A glutamate on a short helix lies amid a patch of strands, loops and charged side chains near the C-terminus of the target, a HAD hydrolase-like protein from Clostridium thailandense. The binder designed against this patch is a 124-residue nanobody. All structures and mutational effects described here come from computation, and none has been measured.

Target sequence: MRGVIFNFNGTLFNDFDKYEKTWRMFSKKELNHDMSNDELETCRQLCRSYRLNFRLTSGAVWLFNDLKDRNIPRTITTISPRSTVNFYFENFHLDKWFEIEKIIYDDSIILRKPNSNFYLRAAQAINMPPEDCIIFESTLSGIISAYNAGIGKVIAIAPRNHQLIFEQMKEVYDVIANFHEFDRMLLRE

Starting nanobody: QVQLVESGGGLVQAGDSLRVSCAGSGFIFERFNLGWFRQAPGKEREFVASITRDGSTNYADSVRGRFTISRDNAESMMYLQMNSLKPEDTAVYYCAAGMNSGLNPSRPEAYRYWGQGTQVTVSS

Modelled complex:
């Protein structure tokens, strides 16, 4: 049986840096309280004014449905604050596929280094041995950390013109541009 | 630097056999899916055969039963054994490598790295 771990930042959303700027502008003004429907619409308007693609990565919903239909354990890892995660759960209805209380938050800022324990906590949260997990990641530091944690297959996600570095990494099992390119045969192992 | 270098092309007569080879360097060879493509003068590049990193093979209908693709990961080599050659097989043969296993292996888009090609000429 496989477990699946999704990194949130840059993996589920192609333009995370633009979303983060929008979120920071909103959060600075509103001081960490629960987002109302008006606040969510304000975030969407700010994303549009920066020409952000405020959507899940192509093929994500299709993969989520397949994982759910197969009862494959799954979770999310993130460097985002809880308020950002709450916003995306509401906006994209992620509770349909994920349990928000099982999301793994990265505290590596405190440690100032890649944090392999972060990915081990993700595997533990879904009751899966790390070697039986597949992770989708978009950063060099995240890929190395997941590999060092013993995650069985680390899949890099990046636009085609940014894939070269990942293709040369021993830590990377496969490279995709979006989730339609994910080899679903890996789920049967 | 990633390199793919084809060899073994040449001039042969119809009905002959020929083996072309591709040497790979600068990447983790066993993690890549590999393919052979060919291009005749004035035509578009066309799929010939592929072999995944797990050893699964696929062939164009025009070569199925005559051509055999193989790989030797220990030597970083891919081969195409071409039997019962026809004048229609005359082309430049290119080896290709790509990591993404979810892409269609018969399409050029599945492959990032390409060799310079080796000429195969089949006379009647």
């Amino acid at each position: 049986m496989r477990g699946v771990i999704f990194n949130f930042n840059g993996t589920l959303f192609n333009d995370f840096d633009k979303y983060e700027k929008t979120w920071r502008m909103f959060s600075k003004k509103e001081l960490n309280h629960d987002m109302s429907n008006d606040e969510l619409e304000t975030c969407r308007q700010l994303c549009r004014s920066y020409r952000l693609n405020f959507r899940l990565t192509s093929g994500a919903v299709w993969l989520f449905n397949d994982l759910k239909d197969r009862n494959i354990p799954r979770t999310i890892t993130t460097i985002s604050p809880r308020s950002t995660v709450n916003f995306y759960f509401e906006n994209f209805h992620l509770d349909k596929w994920f349990e928000i209380e099982k999301i793994i938050y990265d505290d590596s800022i405190i440690l100032r280094k890649p944090n392999s324990n972060f990915y081990l906590r993700a595997a533990q949260a879904i009751n899966m041995p790390p070697e039986d997990c597949i992770i989708f990641e978009s950063t060099l530091s995240g890929i190395i950390s997941a590999y060092n944690a013993g995650i069985g297959k680390v899949i890099a996600i990046a636009p085609r013109n940014h894939q070269l570095i990942f293709e040369q990494m021993k830590e990377v099992y496969d490279v995709i541009a979006n989730f339609h390119e994910f080899d679903r045969m890996l789920l049967r192992e | 630097q990633v390199q793919l270098v084809e060899s073994g092309g040449g001039l042969v007569q119809a009905g002959d056999s020929l083996r072309v080879s591709c040497a790979g360097s600068g990447f983790i060879f066993e993690r890549f899916n590999l393919g052979w493509f060919r291009q005749a003068p004035g035509k578009e590049r066309e799929f010939v055969a592929s072999i995944t990193r797990d050893g699964s093979t696929n062939y164009a209908d025009s070569v199925r039963g005559r051509f055999t693709i193989s790989r030797d990961n220990a030597e970083s080599m891919m081969y195409l054994q071409m039997n019962s050659l026809k004048p229609e097989d005359t082309a430049v043969y290119y080896c290709a490598a790509g990591m993404n296993s979810g892409l269609n292996p018969s399409r050029p888009e599945a492959y990032r790295y390409w060799g310079q090609g080796t000429q195969v000429t089949v006379s009647s």

Numbering runs sequentially along each chain and follows no antibody scheme. The glutamate is E167, and every residue numbered 160 or higher belongs to the target. Each mutant is made from, and compared with, the best design so far, called the reference.

The first mutation is N100→E in CDR3, where the asparagine hydrogen-bonds to target E181 and the backbone of V175. Predicted binding is far weaker, and the nanobody can no longer be placed reliably. Glutamate cannot donate a hydrogen bond as the amide can, and it probably repels E181.

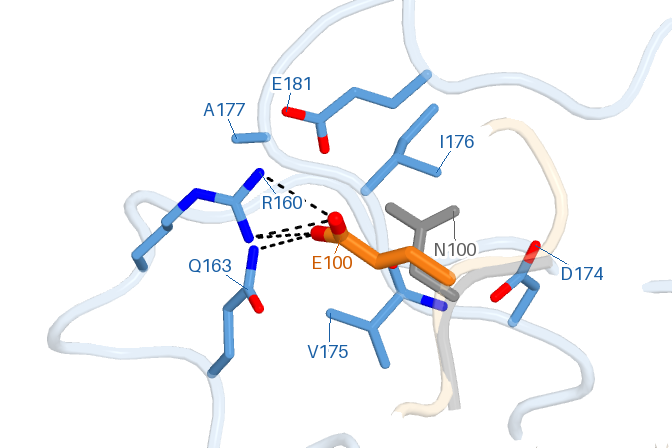
N100→E near target V175 and E181, with the old side chain gray, the new one orange and target residues blue. The close-ups each come from a single predicted structure, whose polar contacts are dashed; the text counts only contacts that most of the models share.

In CDR2, R53→I replaces an arginine that lies against target Y173 and hydrogen-bonds to its backbone and side chain. The change is predicted to diminish binding sharply. No dependable complex emerges, perhaps because isoleucine has neither the reach nor the donor groups of arginine.

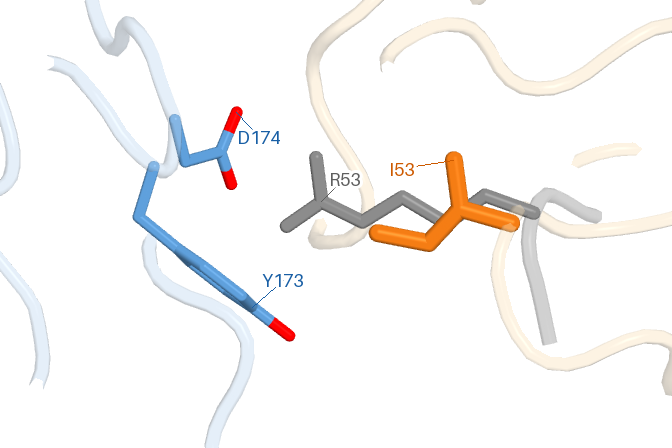
R53→I beside target Y173 and D174.

F32→R/N100→D alters a CDR1 phenylalanine that grazes target E167, along with the asparagine bonded to V175 and E181. Predicted binding is much weaker, and the docking is uncertain. Aspartate plausibly brings the same charge conflict as glutamate, but the two mutations cannot be judged separately.

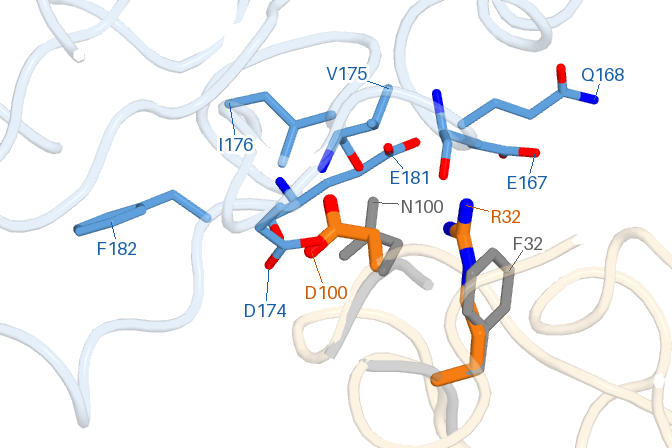
F32→R/N100→D, overlaid on the reference pose, with target E167, V175 and E181.

R112→L changes a CDR3 arginine that forms a salt bridge with target E167, rests against L164 and E167, and hydrogen-bonds to Q163 and the R160 backbone. This is predicted to diminish binding greatly, leaving no well-defined complex. Leucine might suit L164, but it can replace none of the polar bonds.

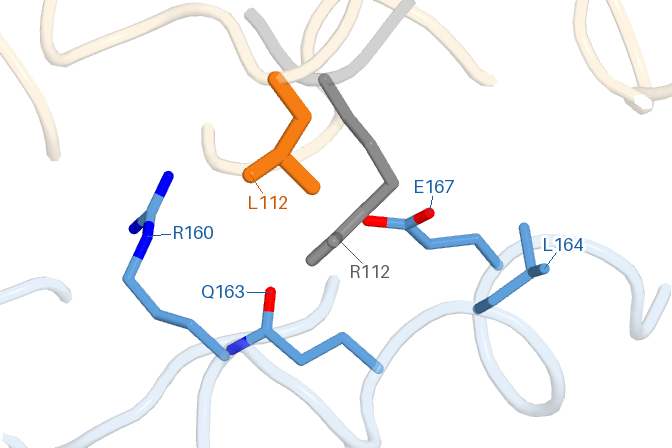
R112→L among target R160, Q163, L164 and E167.

The double mutant N100→A/R112→Y exchanges both the asparagine at target V175 and E181 and the arginine paired with E167. Its predicted binding is far weaker, with no trustworthy orientation. Alanine has no polar side chain and tyrosine no positive charge, so either could be responsible.

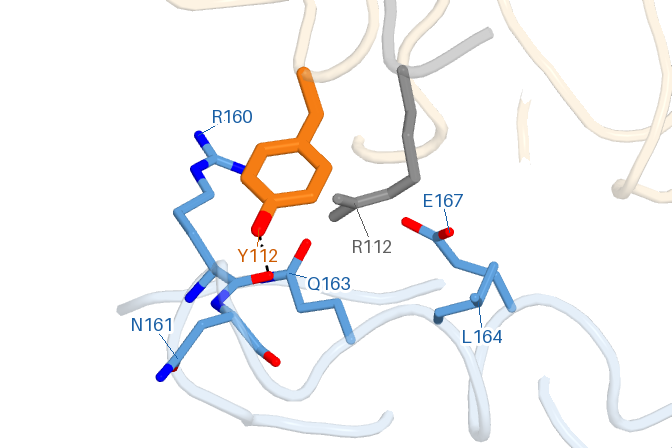
The R112→Y mutation of the pair, with target R160, Q163, L164 and E167.

In CDR1, R31→K replaces an arginine that hydrogen-bonds to the backbone of target K170 and V172. Predicted binding is stronger, and this mutant becomes the reference. Lysine keeps those bonds and also settles against K170, suggesting that its slimmer tip fits this loop better.

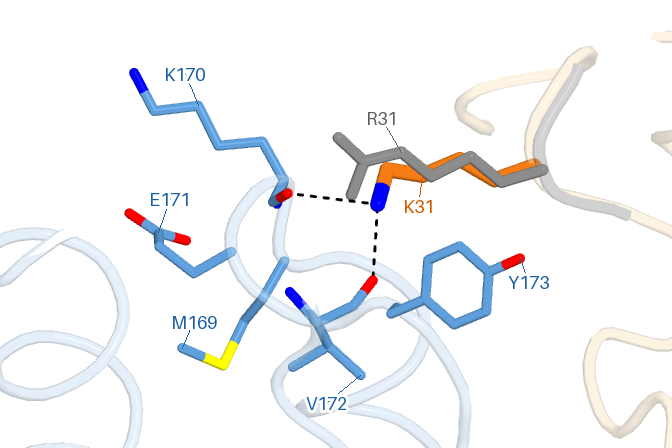
R31→K at the target loop containing K170 and V172.

N33→T/E109→R combines a CDR1 position that has no lasting target contact with a CDR3 glutamate whose backbone hydrogen-bonds to target R160. The pair is predicted to boost binding, and both mutations join K31 in the reference. R109 retains the backbone bond and adds a salt bridge to E181, while nanobody S101 gains hydrogen bonds to D174 and D183. A better charge match is one possible reason, but T33 could also act indirectly.

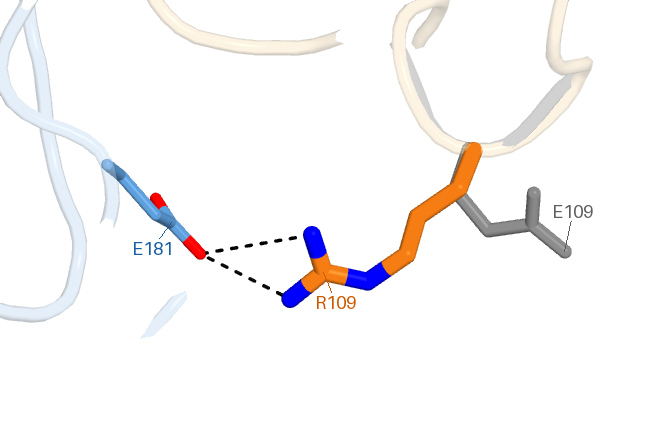
The E109→R mutation of the pair, with target E181.

Y113→F removes the hydroxyl from a CDR3 tyrosine that leans on target L164 and hydrogen-bonds to E167. Predicted binding is essentially unchanged, and the reference keeps tyrosine. The ring still meets L164, the E167 bond is gone, and nanobody M99 gains contact with D174. The hydroxyl therefore seems to contribute little.

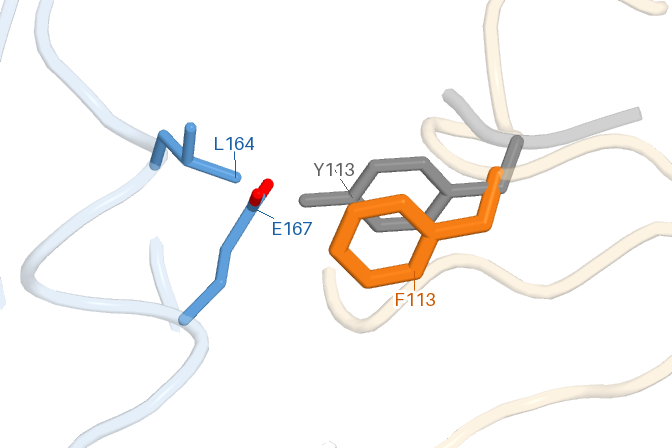
Y113→F beside target L164 and E167.

The next mutant, Y111→W/R112→T, changes a CDR3 tyrosine that only brushes target R160 and the neighboring arginine that engages R160, Q163, L164 and E167. Predicted binding is much weaker, and the model finds no convincing placement. Losing the arginine's bonds is a plausible cause, although the tryptophan may also matter.

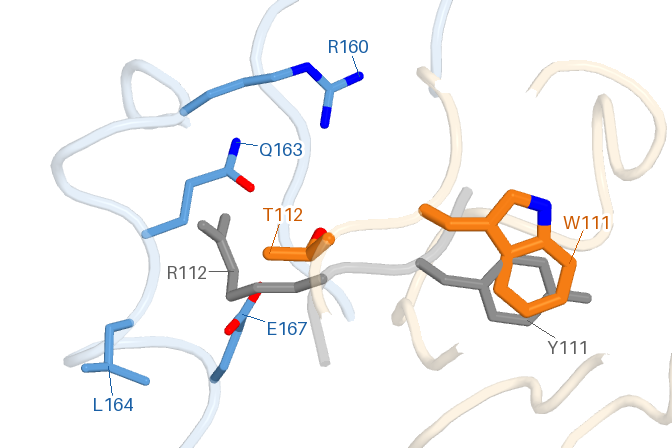
Y111→W/R112→T with target R160, Q163, L164 and E167.

Y111→W alone enlarges the ring at that glancing contact with target R160. It is predicted to diminish binding severely, so the preceding result cannot be assigned to T112 alone. Tryptophan still only skims R160, while nanobody K31 and S101 lose their close fit against K170 and D183, respectively. The local contacts do not explain so large an effect; the bulkier ring may disturb the shape of CDR3.

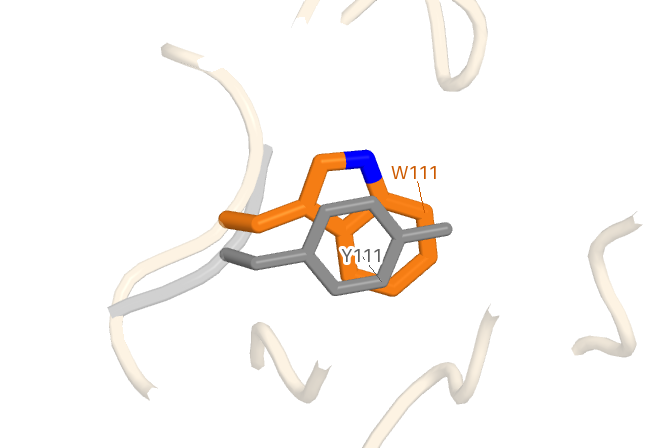
Y111→W, with no target residue near enough to be drawn.

Also in CDR3, S101→R/L103→I replaces the serine bonded to target D174 and D183 and a leucine resting on E181. For this pair, predicted binding is weaker. R101 keeps the backbone bond to D174, lies against Y173, D174 and D183, and forms a salt bridge with D183. I103 still touches E181, and M99 gains contact with D174. The new salt bridge may not repay the loss of serine's side-chain hydrogen bonds, though isoleucine could share the blame.

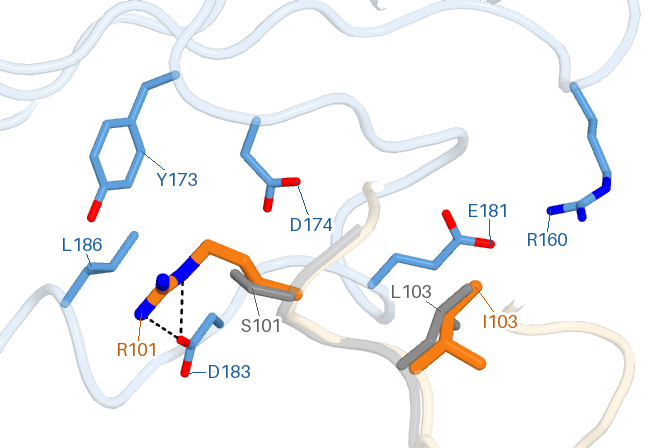
S101→R/L103→I near target Y173, D174, E181 and D183.

K31→F puts an aromatic ring where lysine rests on target K170 and bonds to the backbone of K170 and V172. Predicted binding becomes far weaker, and the complex is poorly defined. Arginine and lysine can both donate hydrogen bonds to this loop, and phenylalanine's inability to do so is the likely problem.

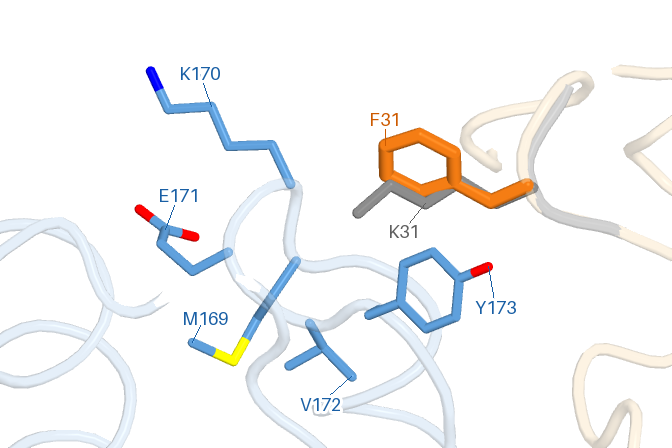
K31→F beside target K170, E171 and V172.

R53→V shortens the CDR2 residue that, in the current reference, lies against target Y173 and bonds to its backbone. The mutation is predicted to diminish binding. Valine makes no persistent target contact, which suggests, as isoleucine does, that a short nonpolar side chain cannot do the arginine's job.

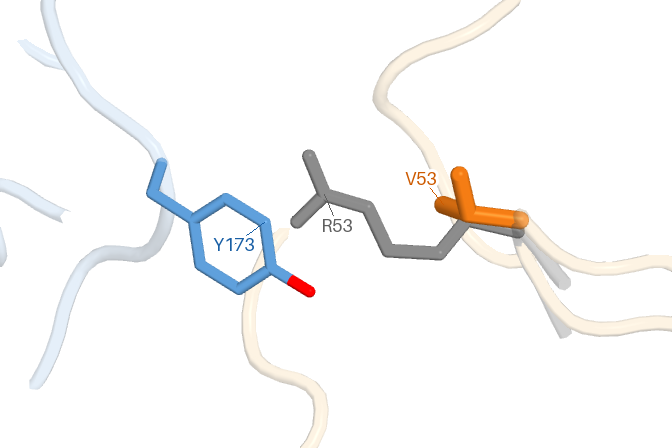
R53→V with target Y173.

N100→T replaces the asparagine that now touches target I176 as well as bonding to E181 and the V175 backbone. Predicted binding is stronger, and T100 enters the reference. Threonine preserves the V175 bond and fits against V175, I176 and E181, giving up the hydrogen bond to E181. Elsewhere, M99 gains contact with D174 and K31 loses its close fit against K170. A small, neutral side chain that both bonds and packs appears to suit this strand.

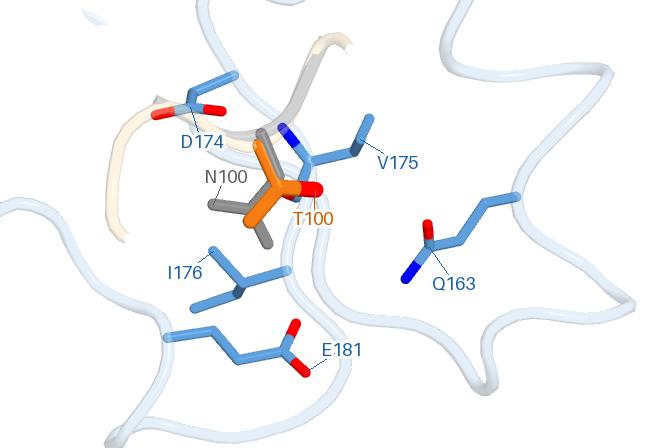
N100→T among target V175, I176 and E181.

T100→K introduces a long, positive side chain where threonine meets target V175, I176 and E181. It is predicted to diminish binding greatly. Lysine forms a salt bridge with E181 and a hydrogen bond to Q163, but loses the V175 backbone bond and approaches the positive R160. Nanobody R109 also loses its backbone bond to R160. With both E181 and R160 nearby, this position probably accommodates neither charge well.

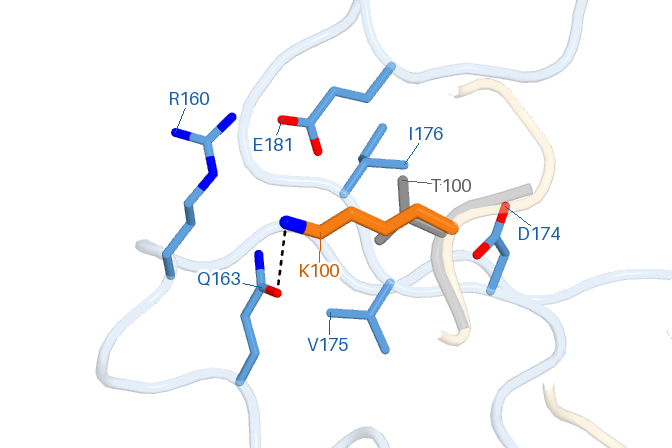
T100→K with target R160, Q163, V175 and E181.

R109→E restores the original glutamate in place of the arginine that pairs with target E181 and bonds through its backbone to R160. Predicted binding stays about the same, and the reference retains arginine. E109 loses both interactions and makes only marginal contact with R160. The salt bridge thus seems dispensable, at least with T100 present, and the earlier gain may owe something to T33.

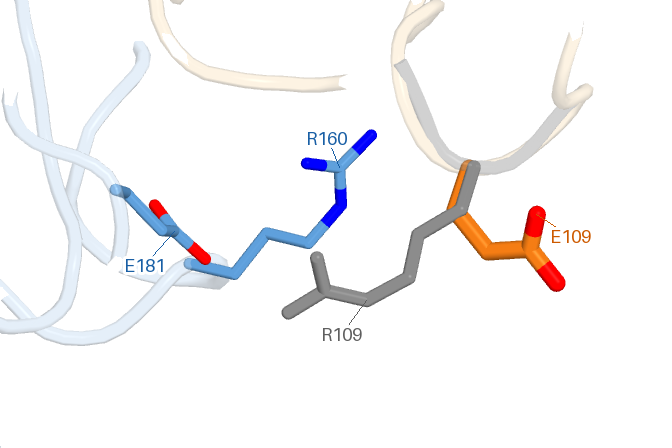
R109→E near target R160 and E181.

The best design overall is R31→K/N33→T/N100→T/E109→R. Its predicted binding is far stronger than that of the starting nanobody, and its interface is modelled with confidence.

Final nanobody: QVQLVESGGGLVQAGDSLRVSCAGSGFIFEKFTLGWFRQAPGKEREFVASITRDGSTNYADSVRGRFTISRDNAESMMYLQMNSLKPEDTAVYYCAAGMTSGLNPSRPRAYRYWGQGTQVTVSS

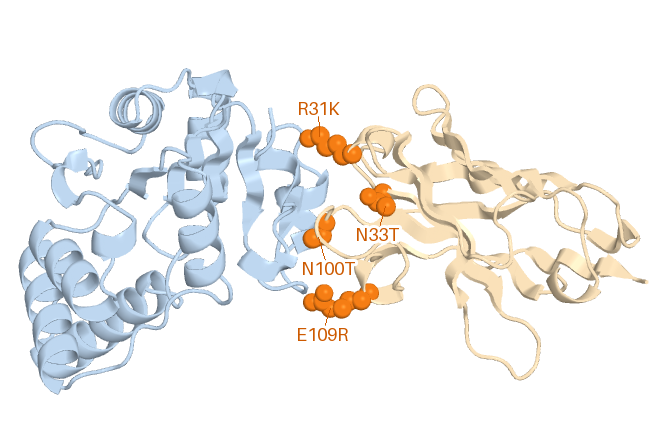
The final complex, with the target pale blue, the nanobody pale orange and the side chains that differ from the start as orange spheres.

Against this target, the predictions favor side chains that hydrogen-bond to exposed backbone. On the nanobody, that means lysine at 31 for the target's M169–V172 loop, arginine at 53 for Y173, and a small, neutral, polar residue at 100, preferably threonine, for V175. Arginine at 112 reaches the R160 backbone while also pairing with E167. Around these anchors, M99 supplies nonpolar contact, S101 bonds to D174 and D183, and either tyrosine or phenylalanine at 113 covers L164.

The predictions disfavor nonpolar replacements at 31, 53 and 112, a charge of either sign at 100, and tryptophan at 111. Position 109 tolerates either charge. An added salt bridge is no guarantee of stronger predicted binding here, particularly when it displaces existing hydrogen bonds.